# Designing a minibinder against anti-sigma factor antagonist SpoIIAA

The binder covers a surface of SpoIIAA, stage II sporulation protein AA from Bacillaceae, where hydrophobic helix faces lie beside serines, acidic side chains and an aromatic loop residue.

Target sequence: MIAFSIKAISEQEAVICLDGDLDIDSTEVVEENILPEMESYSQITFDFSKVPFVDSSGMGLLLNIVHALHDQHKSIKIINVNEDVQIVFDLLQIPEIIGEDIFL

The starting minibinder, 78 residues long: NPLSPKAVKVLRYVMKRQIEKEQEKHGIDEELVERAKRLVDEVNSEDLRELMIKIFEGSLRGEDFADVLEQLLEEFGQ

Modelled complex:
Amino acid sequence: MIAFSIKAISEQEAVICLDGDLDIDSTEVVEENILPEMESYSQITFDFSKVPFVDSSGMGLLLNIVHALHDQHKSIKIINVNEDVQIVFDLLQIPEIIGEDIFL
Amino acid sequence: NPLSPKAVKVLRYVMKRQIEKEQEKHGIDEELVERAKRLVDEVNSEDLRELMIKIFEGSLRGEDFADVLEQLLEEFGQ
């Protein structure tokens, strides 16, 4: 099960540090804990430095997170994706699907 | 575009990890899993993109993953 921490940069901006694999076991944490905490922020950055692996379920969760936040007109960025995860993202055209500009 | 040698290694590893997670989740037959993992190691690099997409999409759609693996073995196997 993935862990997370929130670093408030300001009243409008937060960095969410994810810790662990993004997979099916992450669904409840994301939907019930992470997303509700994002309601008060308009600029959200997900820090992937401690995410070693993303499976198919984790990809689906990521797409859902981005779509939900974009529907709320919020800015989302993703940082510190390791090389192995980035190779998978690129092959599955994840940046093309959710926006190349959200990856830093 | 051809996959780099690094990308080939990463994709074979990632696909095998995905198959293992599906086996743990759904109790898929061990012999089928081992045949599928061998296929992942043996398939030409030109087919890795297609193989990866089918594995990940099958998992995402909640398809019967044993059926997904059997289809892949028929399509890409020898």
């Amino acid at each position: 099960m993935i862990a997370f921490s929130i670093k408030a940069i300001s009243e409008q901006e937060a960095v969410i540090c994810l810790d662990g694999d993004l997979d099916i076991d992450s669904t409840e944490v994301v939907e019930e804990n992470i997303l509700p905490e994002m309601e008060s922020y308009s600029q959200i950055t997900f820090d992937f430095s401690k995410v070693p692996f993303v499976d198919s379920s984790g990809m689906g969760l990521l797409l859902n997170i981005v779509h939900a936040l974009h529907d709320q007109h919020k800015s989302i960025k993703i940082i510190n994706v390791n090389e192995d995860v980035q190779i998978v993202f690129d092959l599955l055209q994840i940046p093309e699907i959710i926006g190349e500009d959200i990856f830093l | 575009n051809p996959l780099s040698p690094k990308a080939v290694k990463v994709l074979r590893y990632v696909m095998k990890r995905q198959i293992e997670k599906e086996q743990e989740k759904h109790g898929i037959d061990e012999e089928l899993v081992e045949r599928a993992k061998r296929l992942v190691d043996e398939v030409n690099s030109e087919d890795l993109r297609e193989l990866m997409i089918k594995i990940f999409e099958g998992s995402l759609r909640g398809e019967d993953f044993a059926d997904v693996l059997e289809q892949l073995l028929e399509e890409f196997g020898q």

All structures and outcomes here are model predictions, untested by experiment. Each mutant is compared with the parent, the best design so far, and every replacement is in the binder.

## L11F/L60I

Is the predicted binding of L11F/L60I stronger or weaker? Much weaker. In the parent, Leu11 of helix 1 rests against the target's Ile87 and Leu91, and Leu60 of helix 3 against its Ser56. The mutant has no reliable pose. Both replacements stay hydrophobic, so shape may be the problem.

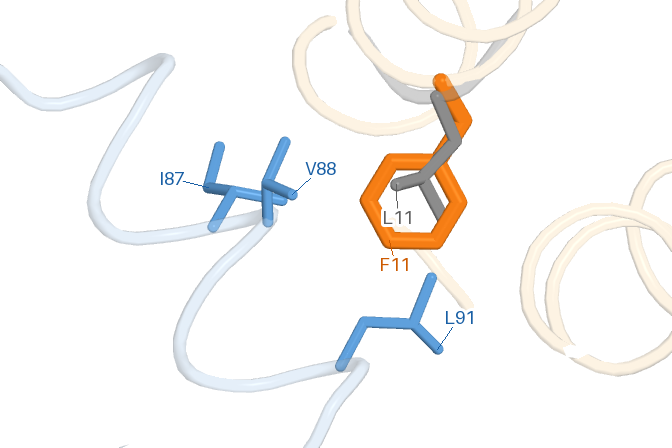
L11F beside the target's Ile87, Val88 and Leu91, with the old side chain gray, the new one orange and target residues blue. Only one of the repeated predictions is pictured each time, with dashes for its possible hydrogen bonds; only those that persist from model to model count as bonds in the text.

## A7V/K21L

With A7V/K21L, does the modelled hold on the target change? Yes, it loosens greatly, and no dependable pose remains. In helix 1, Ala7 touches the target's Ile87, while Lys21 forms a salt bridge with its Asp23 and lies along Phe53 and Asp55. Leucine cannot pair with an acid, and valine may crowd the space alanine fills.

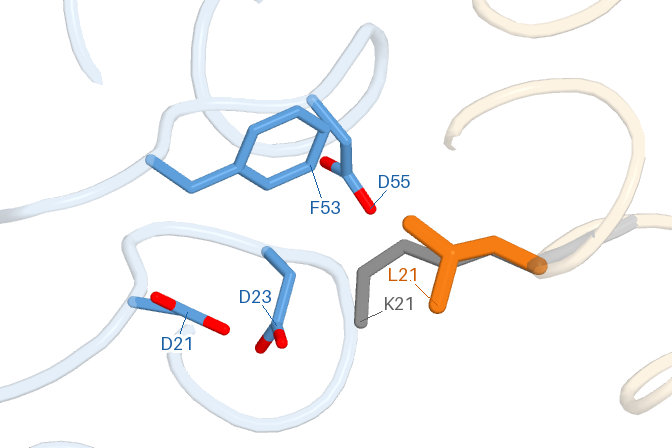
K21L laid onto the parent's pose, near the target's Asp21, Asp23, Phe53 and Asp55.

## K6E/V14K

Does K6E/V14K weaken predicted binding? Yes, severely. Helix 1 uses Lys6 to pair with the target's Glu83 and Asp84, and Val14 to meet its Phe53 and Val88. The mutant's pose is uncertain, but glutamate would face like charges and lysine would bring a charge to a nonpolar contact.

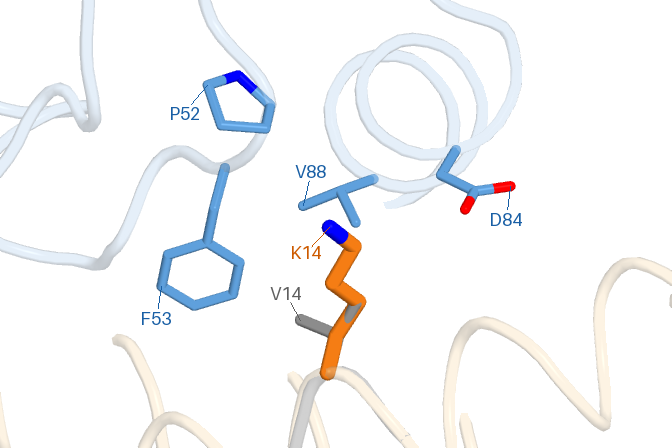
V14K laid onto the parent's pose, with the target's Pro52, Phe53, Asp84 and Val88.

## A7D/R49M

What is predicted for complex formation with A7D/R49M? It is disfavoured, with no settled pose. Aspartate would put a charge where Ala7 meets the target's Ile87. Arg49 of helix 3 leans on the target's Leu91, a contact methionine could plausibly keep, so A7D is the likelier suspect.

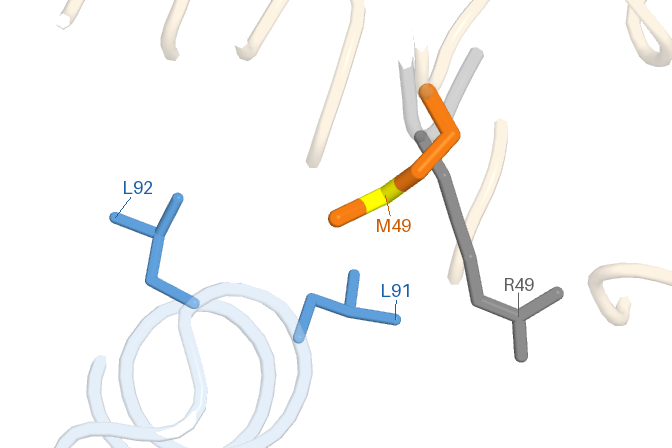
R49M with the target's Leu91 and Leu92.

## R17V/F56R

Should R17V/F56R count as a predicted downgrade? Yes, a large one. Arg17 of helix 1 pairs with the target's Asp21 and lies against its Phe53; Phe56 of helix 3 covers the target's Asp55, Ser56 and Leu92. The mutant cannot be placed reliably, perhaps because it gives up both a salt bridge and an aromatic ring.

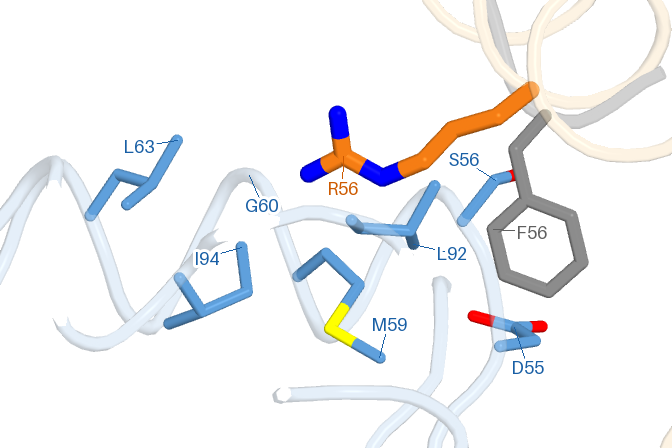
F56R laid onto the parent's pose, among the target's Asp55, Ser56, Met59, Gly60, Leu63, Leu92 and Ile94.

## K21S/I53T

Stronger or weaker: how is K21S/I53T expected to bind? Weaker, and its pose is uncertain. Serine lacks the reach and charge that Lys21 offers the target's Asp23. Ile53 of helix 3 only grazes the target's Leu91 and Leu92, though a polar threonine could also disturb the binder's own packing.

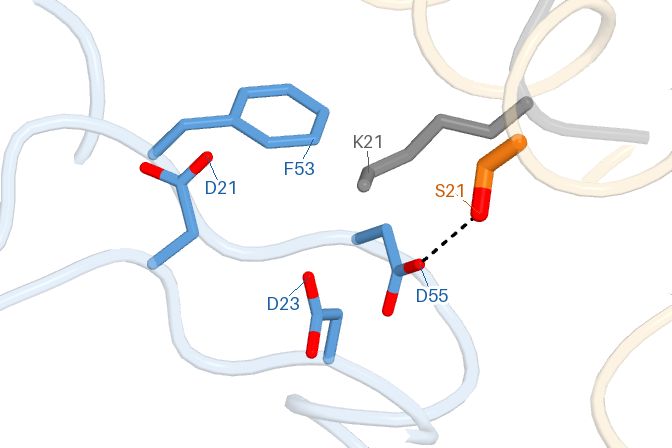
K21S near the target's Asp21, Asp23, Phe53 and Asp55.

## Y13R/R38A

If we swap in Y13R/R38A, is the binder predicted to hold on differently? Yes, far better, and this mutant becomes the parent. Tyr13 of helix 1 has no lasting target contact, whereas Arg13 forms a salt bridge with the target's Asp84. Position 38, in helix 2, stays out of contact either way.

Binder Lys21 also gains a salt bridge to the target's Asp21. Contact with target Asp55 passes from the binder's Lys21 and Phe56 to its Val14 and Gln18, and binder Ser59 loses its hydrogen bond to target Ser56. The new charge beside an acid is a plausible cause of the gain, but R38A may contribute.

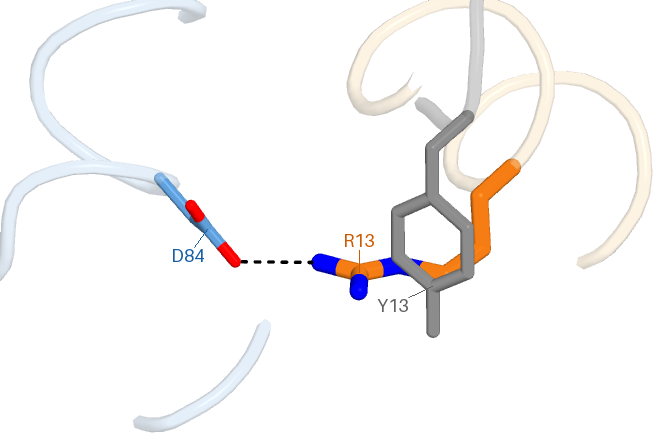
Y13R with the target's Asp84.

## K6Y/R17E/E22D

Is K6Y/R17E/E22D expected to weaken binding? Yes, greatly, leaving no trustworthy pose. Tyrosine cannot supply Lys6's salt bridges to the target's Glu83 and Asp84, and Glu17 would probably repel its Asp21. E22D shortens a helix 1 side chain that touches the target's Ile24.

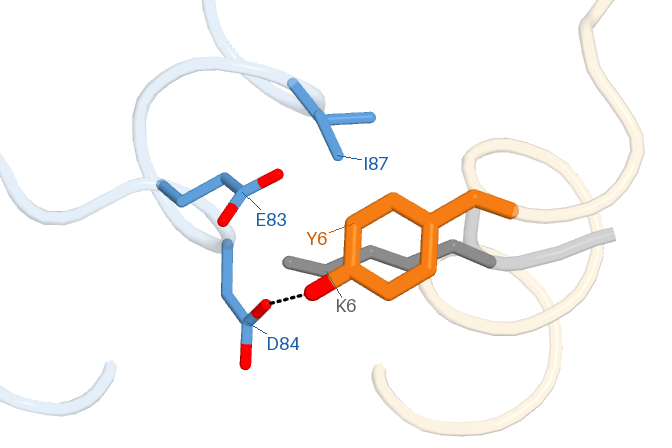
K6Y with the target's Glu83, Asp84 and Ile87.

## L3V/Q18H/K25Y

How should L3V/Q18H/K25Y affect complex formation? The prediction disfavours it. Val3, in a loop, loses leucine's contact with the target's Leu91. In helix 1, Gln18 hydrogen-bonds to the backbone of target Ser56, while His18 bonds to Ser57 instead. Tyr25 trades lysine's salt bridge with the target's Asp25 for a hydrogen bond to its Glu28. Binder Lys6 also lets go of the target's Asp84 and Ile87. The new contacts apparently fail to repay these losses.

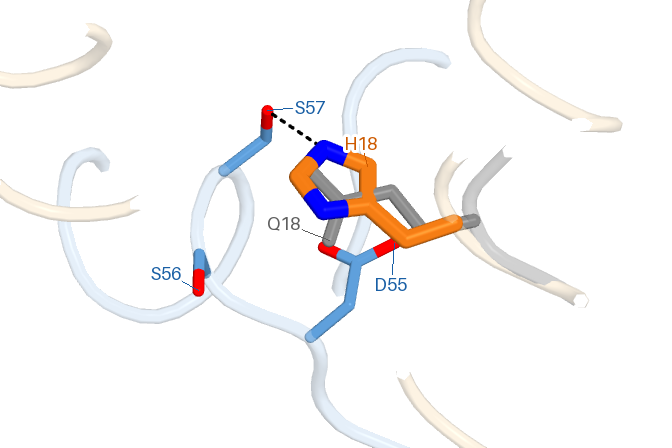
Q18H with the target's Asp55, Ser56 and Ser57.

## A7G/V10F/R17Q

Is A7G/V10F/R17Q a step down in the predictions? Yes, a steep one, without a reliable pose. Glycine removes the methyl group facing the target's Ile87 and tends to destabilize helices. Phenylalanine may be too large where Val10 of helix 1 meets the target's Asp84 and Ile87, and Gln17 has no charge for its Asp21.

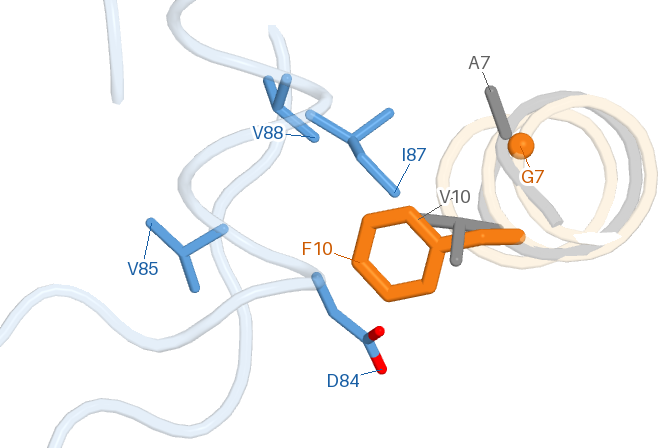
V10F and A7G laid onto the parent's pose, with the target's Asp84, Val85, Ile87 and Val88.

## K6F/V14L/I53V

Which word fits the predicted binding of K6F/V14L/I53V, stronger or weaker? Weaker, by a wide margin. With no settled pose, the reasons are guesses: Phe6 cannot pair with the target's Glu83 and Asp84, and leucine may overfill Val14's place against its Phe53 and Asp55. I53V trims a marginal contact.

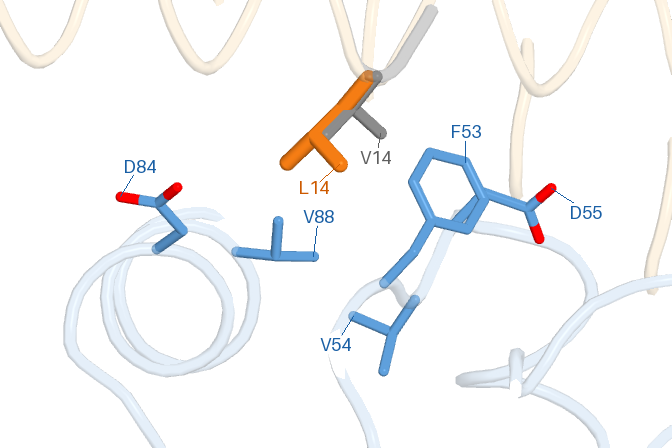
V14L laid onto the parent's pose, with the target's Phe53, Val54, Asp55, Asp84 and Val88.

## L3M/M52G

Does L3M/M52G alter the modelled grip? Yes, the binder loses hold, and its pose shifts. Met52 of helix 3 lies against the target's Leu91 and Leu92, but glycine scarcely reaches Leu91. Met3 only brushes the target's Ile87, whereas Leu3 rests on Leu91. Binder Val10 and Val14 find new contacts while Lys6 loses its salt bridge to target Asp84. Uncovering the target's leucines may let the binder slide.

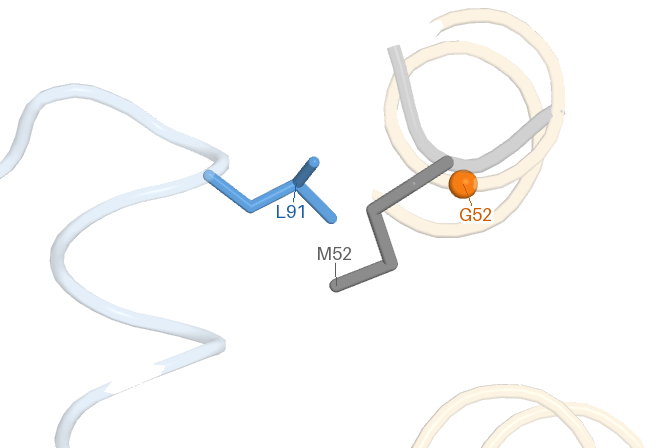
M52G near the target's Leu91, with the old binder laid onto the new pose.

## L11E/K25G

Does L11E/K25G weaken binding in the model? Yes, sharply. Glu11 still touches the target's Ile87 but loses Leu91, and Gly25 gives up lysine's contacts with the target's Ile24 and Asp25. The binder's Met52 and Phe56 also part from target Leu92 and Leu63, respectively. A charge on a hydrophobic patch and a lost salt bridge could both be costly.

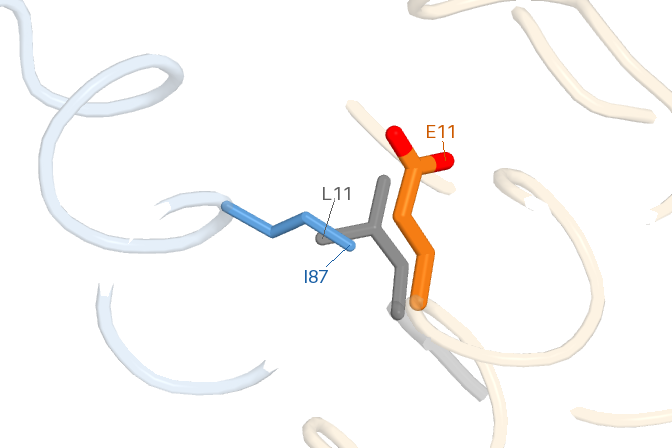
L11E near the target's Ile87, with the old binder laid onto the new pose.

## L11Y/R17T/L60A

What does the model predict for complex formation with L11Y/R17T/L60A? It is strongly disfavoured, and no clear pose emerges. Tyr11 again brings a ring to the target's Ile87 and Leu91, and Thr17 cannot form a salt bridge with its Asp21. Alanine is probably too short for target Leu63, which Leu60 touches in this parent.

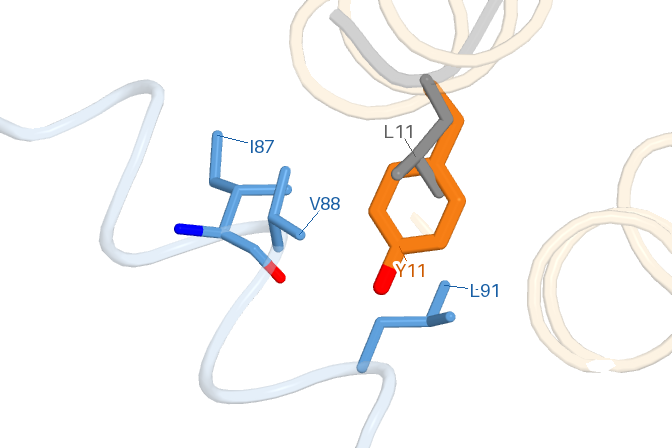
L11Y laid onto the parent's pose, with the target's Ile87, Val88 and Leu91.

## K6R/Q18E/S59V

Is K6R/Q18E/S59V a predicted downgrade from the parent? No, it is an upgrade, and becomes the new parent. Arg6 keeps the salt bridges to the target's Glu83 and Asp84 and lies more closely along Glu83. Where Gln18 bonds only to the backbone of target Ser56, Glu18 hydrogen-bonds to the backbones and side chains of Ser56 and Ser57. Position 59, in helix 3, only skims those serines before and after.

A carboxylate suits such a cluster of hydrogen-bond donors, which may outweigh the like charge of target Asp55 nearby, although no replacement is tested alone. The gain comes despite the loss of binder-to-target contacts from Arg13 to Asp84, Lys21 to Asp21 and Glu22 to Ile24.

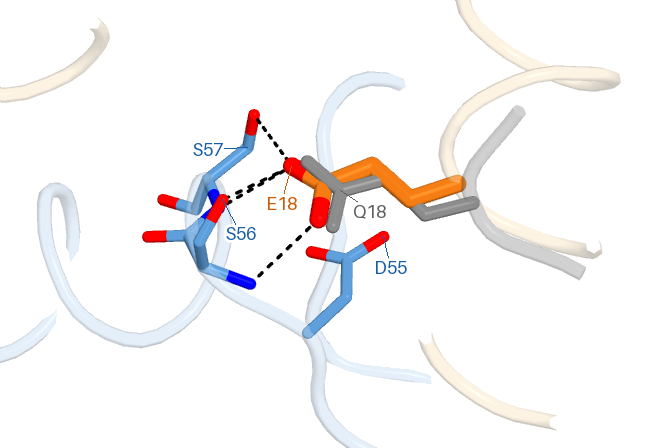
Q18E with the target's Asp55, Ser56 and Ser57.

## E18S/K25A

Is E18S/K25A computed to bind more strongly or more weakly? Far more weakly. Ser18 hydrogen-bonds to the target's Asp55 but loses glutamate's bonds to Ser56 and Ser57. Ala25 keeps touching the target's Ile24 but has no salt bridge to Asp25, and binder Met52 leaves target Ser56. Relieving the repulsion from Asp55 seemingly cannot make up for all this.

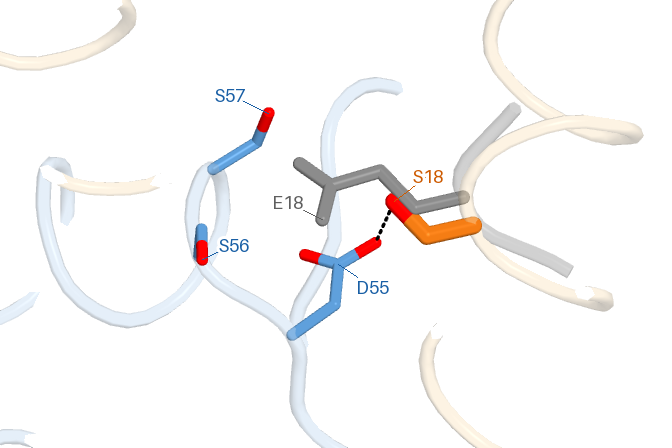
E18S with the target's Asp55, Ser56 and Ser57.

## I53M/F56G

With I53M/F56G swapped in, does the predicted hold change? Yes, it slackens. Phe56 spans the target's Ser56, Met59, Leu92 and Ile94, while glycine offers only a backbone hydrogen bond to Ser56. Met53, like isoleucine, stays marginal. Other contacts shuffle, and Arg13 regains the target's Asp84, but the missing ring probably matters more.

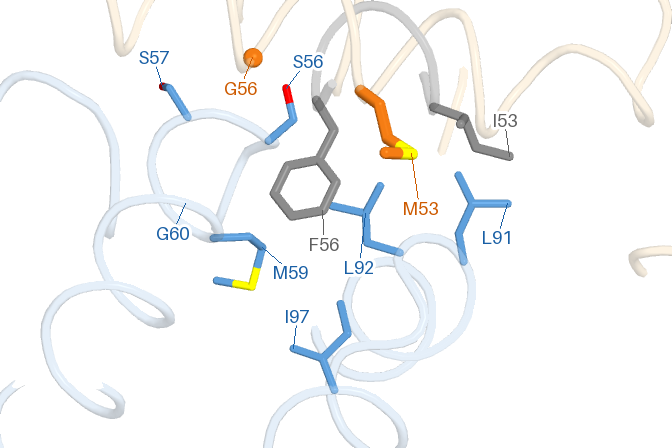
F56G and I53M with the target's Ser56, Ser57, Met59, Gly60, Leu91, Leu92 and Ile97.

## L11I/V59S

Does L11I/V59S weaken predicted binding? Yes, substantially. Ile11 keeps leucine's contacts with the target's Ile87 and Leu91, and Ser59 adds a hydrogen bond to its Ser56. Arg13 again pairs with target Asp84. However, binder Val14 and Glu18 leave target Asp55, and Glu18 loses its bond to the Ser57 backbone. Branching at position 11 may nudge helix 1, but the contacts do not explain so large a drop.

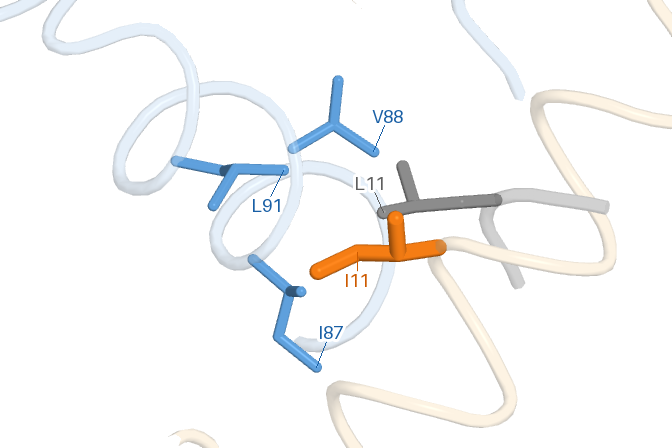
L11I with the target's Ile87, Val88 and Leu91.

## The resulting design and the target's preferences

The best design carries K6R/Y13R/Q18E/R38A/S59V. It is predicted to bind far better than the start, with a confidently modelled interface.

Its sequence: NPLSPRAVKVLRRVMKREIEKEQEKHGIDEELVERAKALVDEVNSEDLRELMIKIFEGVLRGEDFADVLEQLLEEFGQ

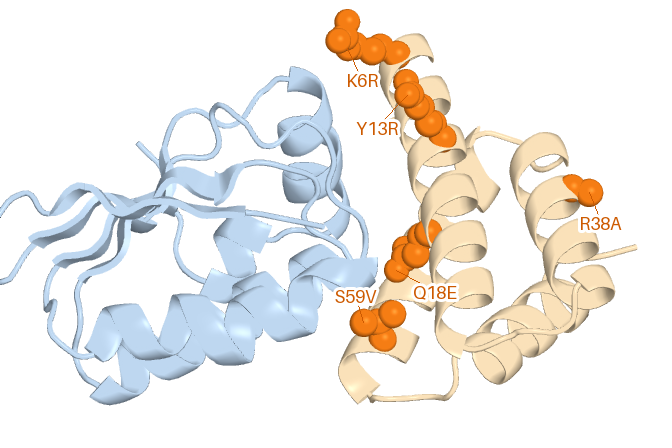
The final complex, with the target pale blue, the binder pale orange and side chains that differ from the start as orange spheres.

Every mutant combines replacements, so the lessons for single positions are inferences. The predictions favor long, positive side chains along helix 1: position 6 for the target's Glu83 and Asp84, 17 for Asp21, 21 for Asp23 and Asp25, and 25 for Asp25. Arginine is also favored at 13, though it ends up against the target's Phe53, and regaining its salt bridge does not rescue a mutant. Glutamate at 18 suits the target's Ser56 and Ser57.

For the hydrophobic surface, the predictions favor the binder's compact Ala7, Val10 and Val14 against the target's Ile87 and Phe53, and Leu11 against Ile87 and Leu91. From helix 3 they favor Met52, Phe56 and Leu60 over the target's Leu91, Leu92, Met59, Ile94 and Leu63. They argue against removing the positive charges, putting charge or extra bulk into the close hydrophobic contacts, reshaping Leu11, or cutting the large helix 3 side chains down to glycine or alanine.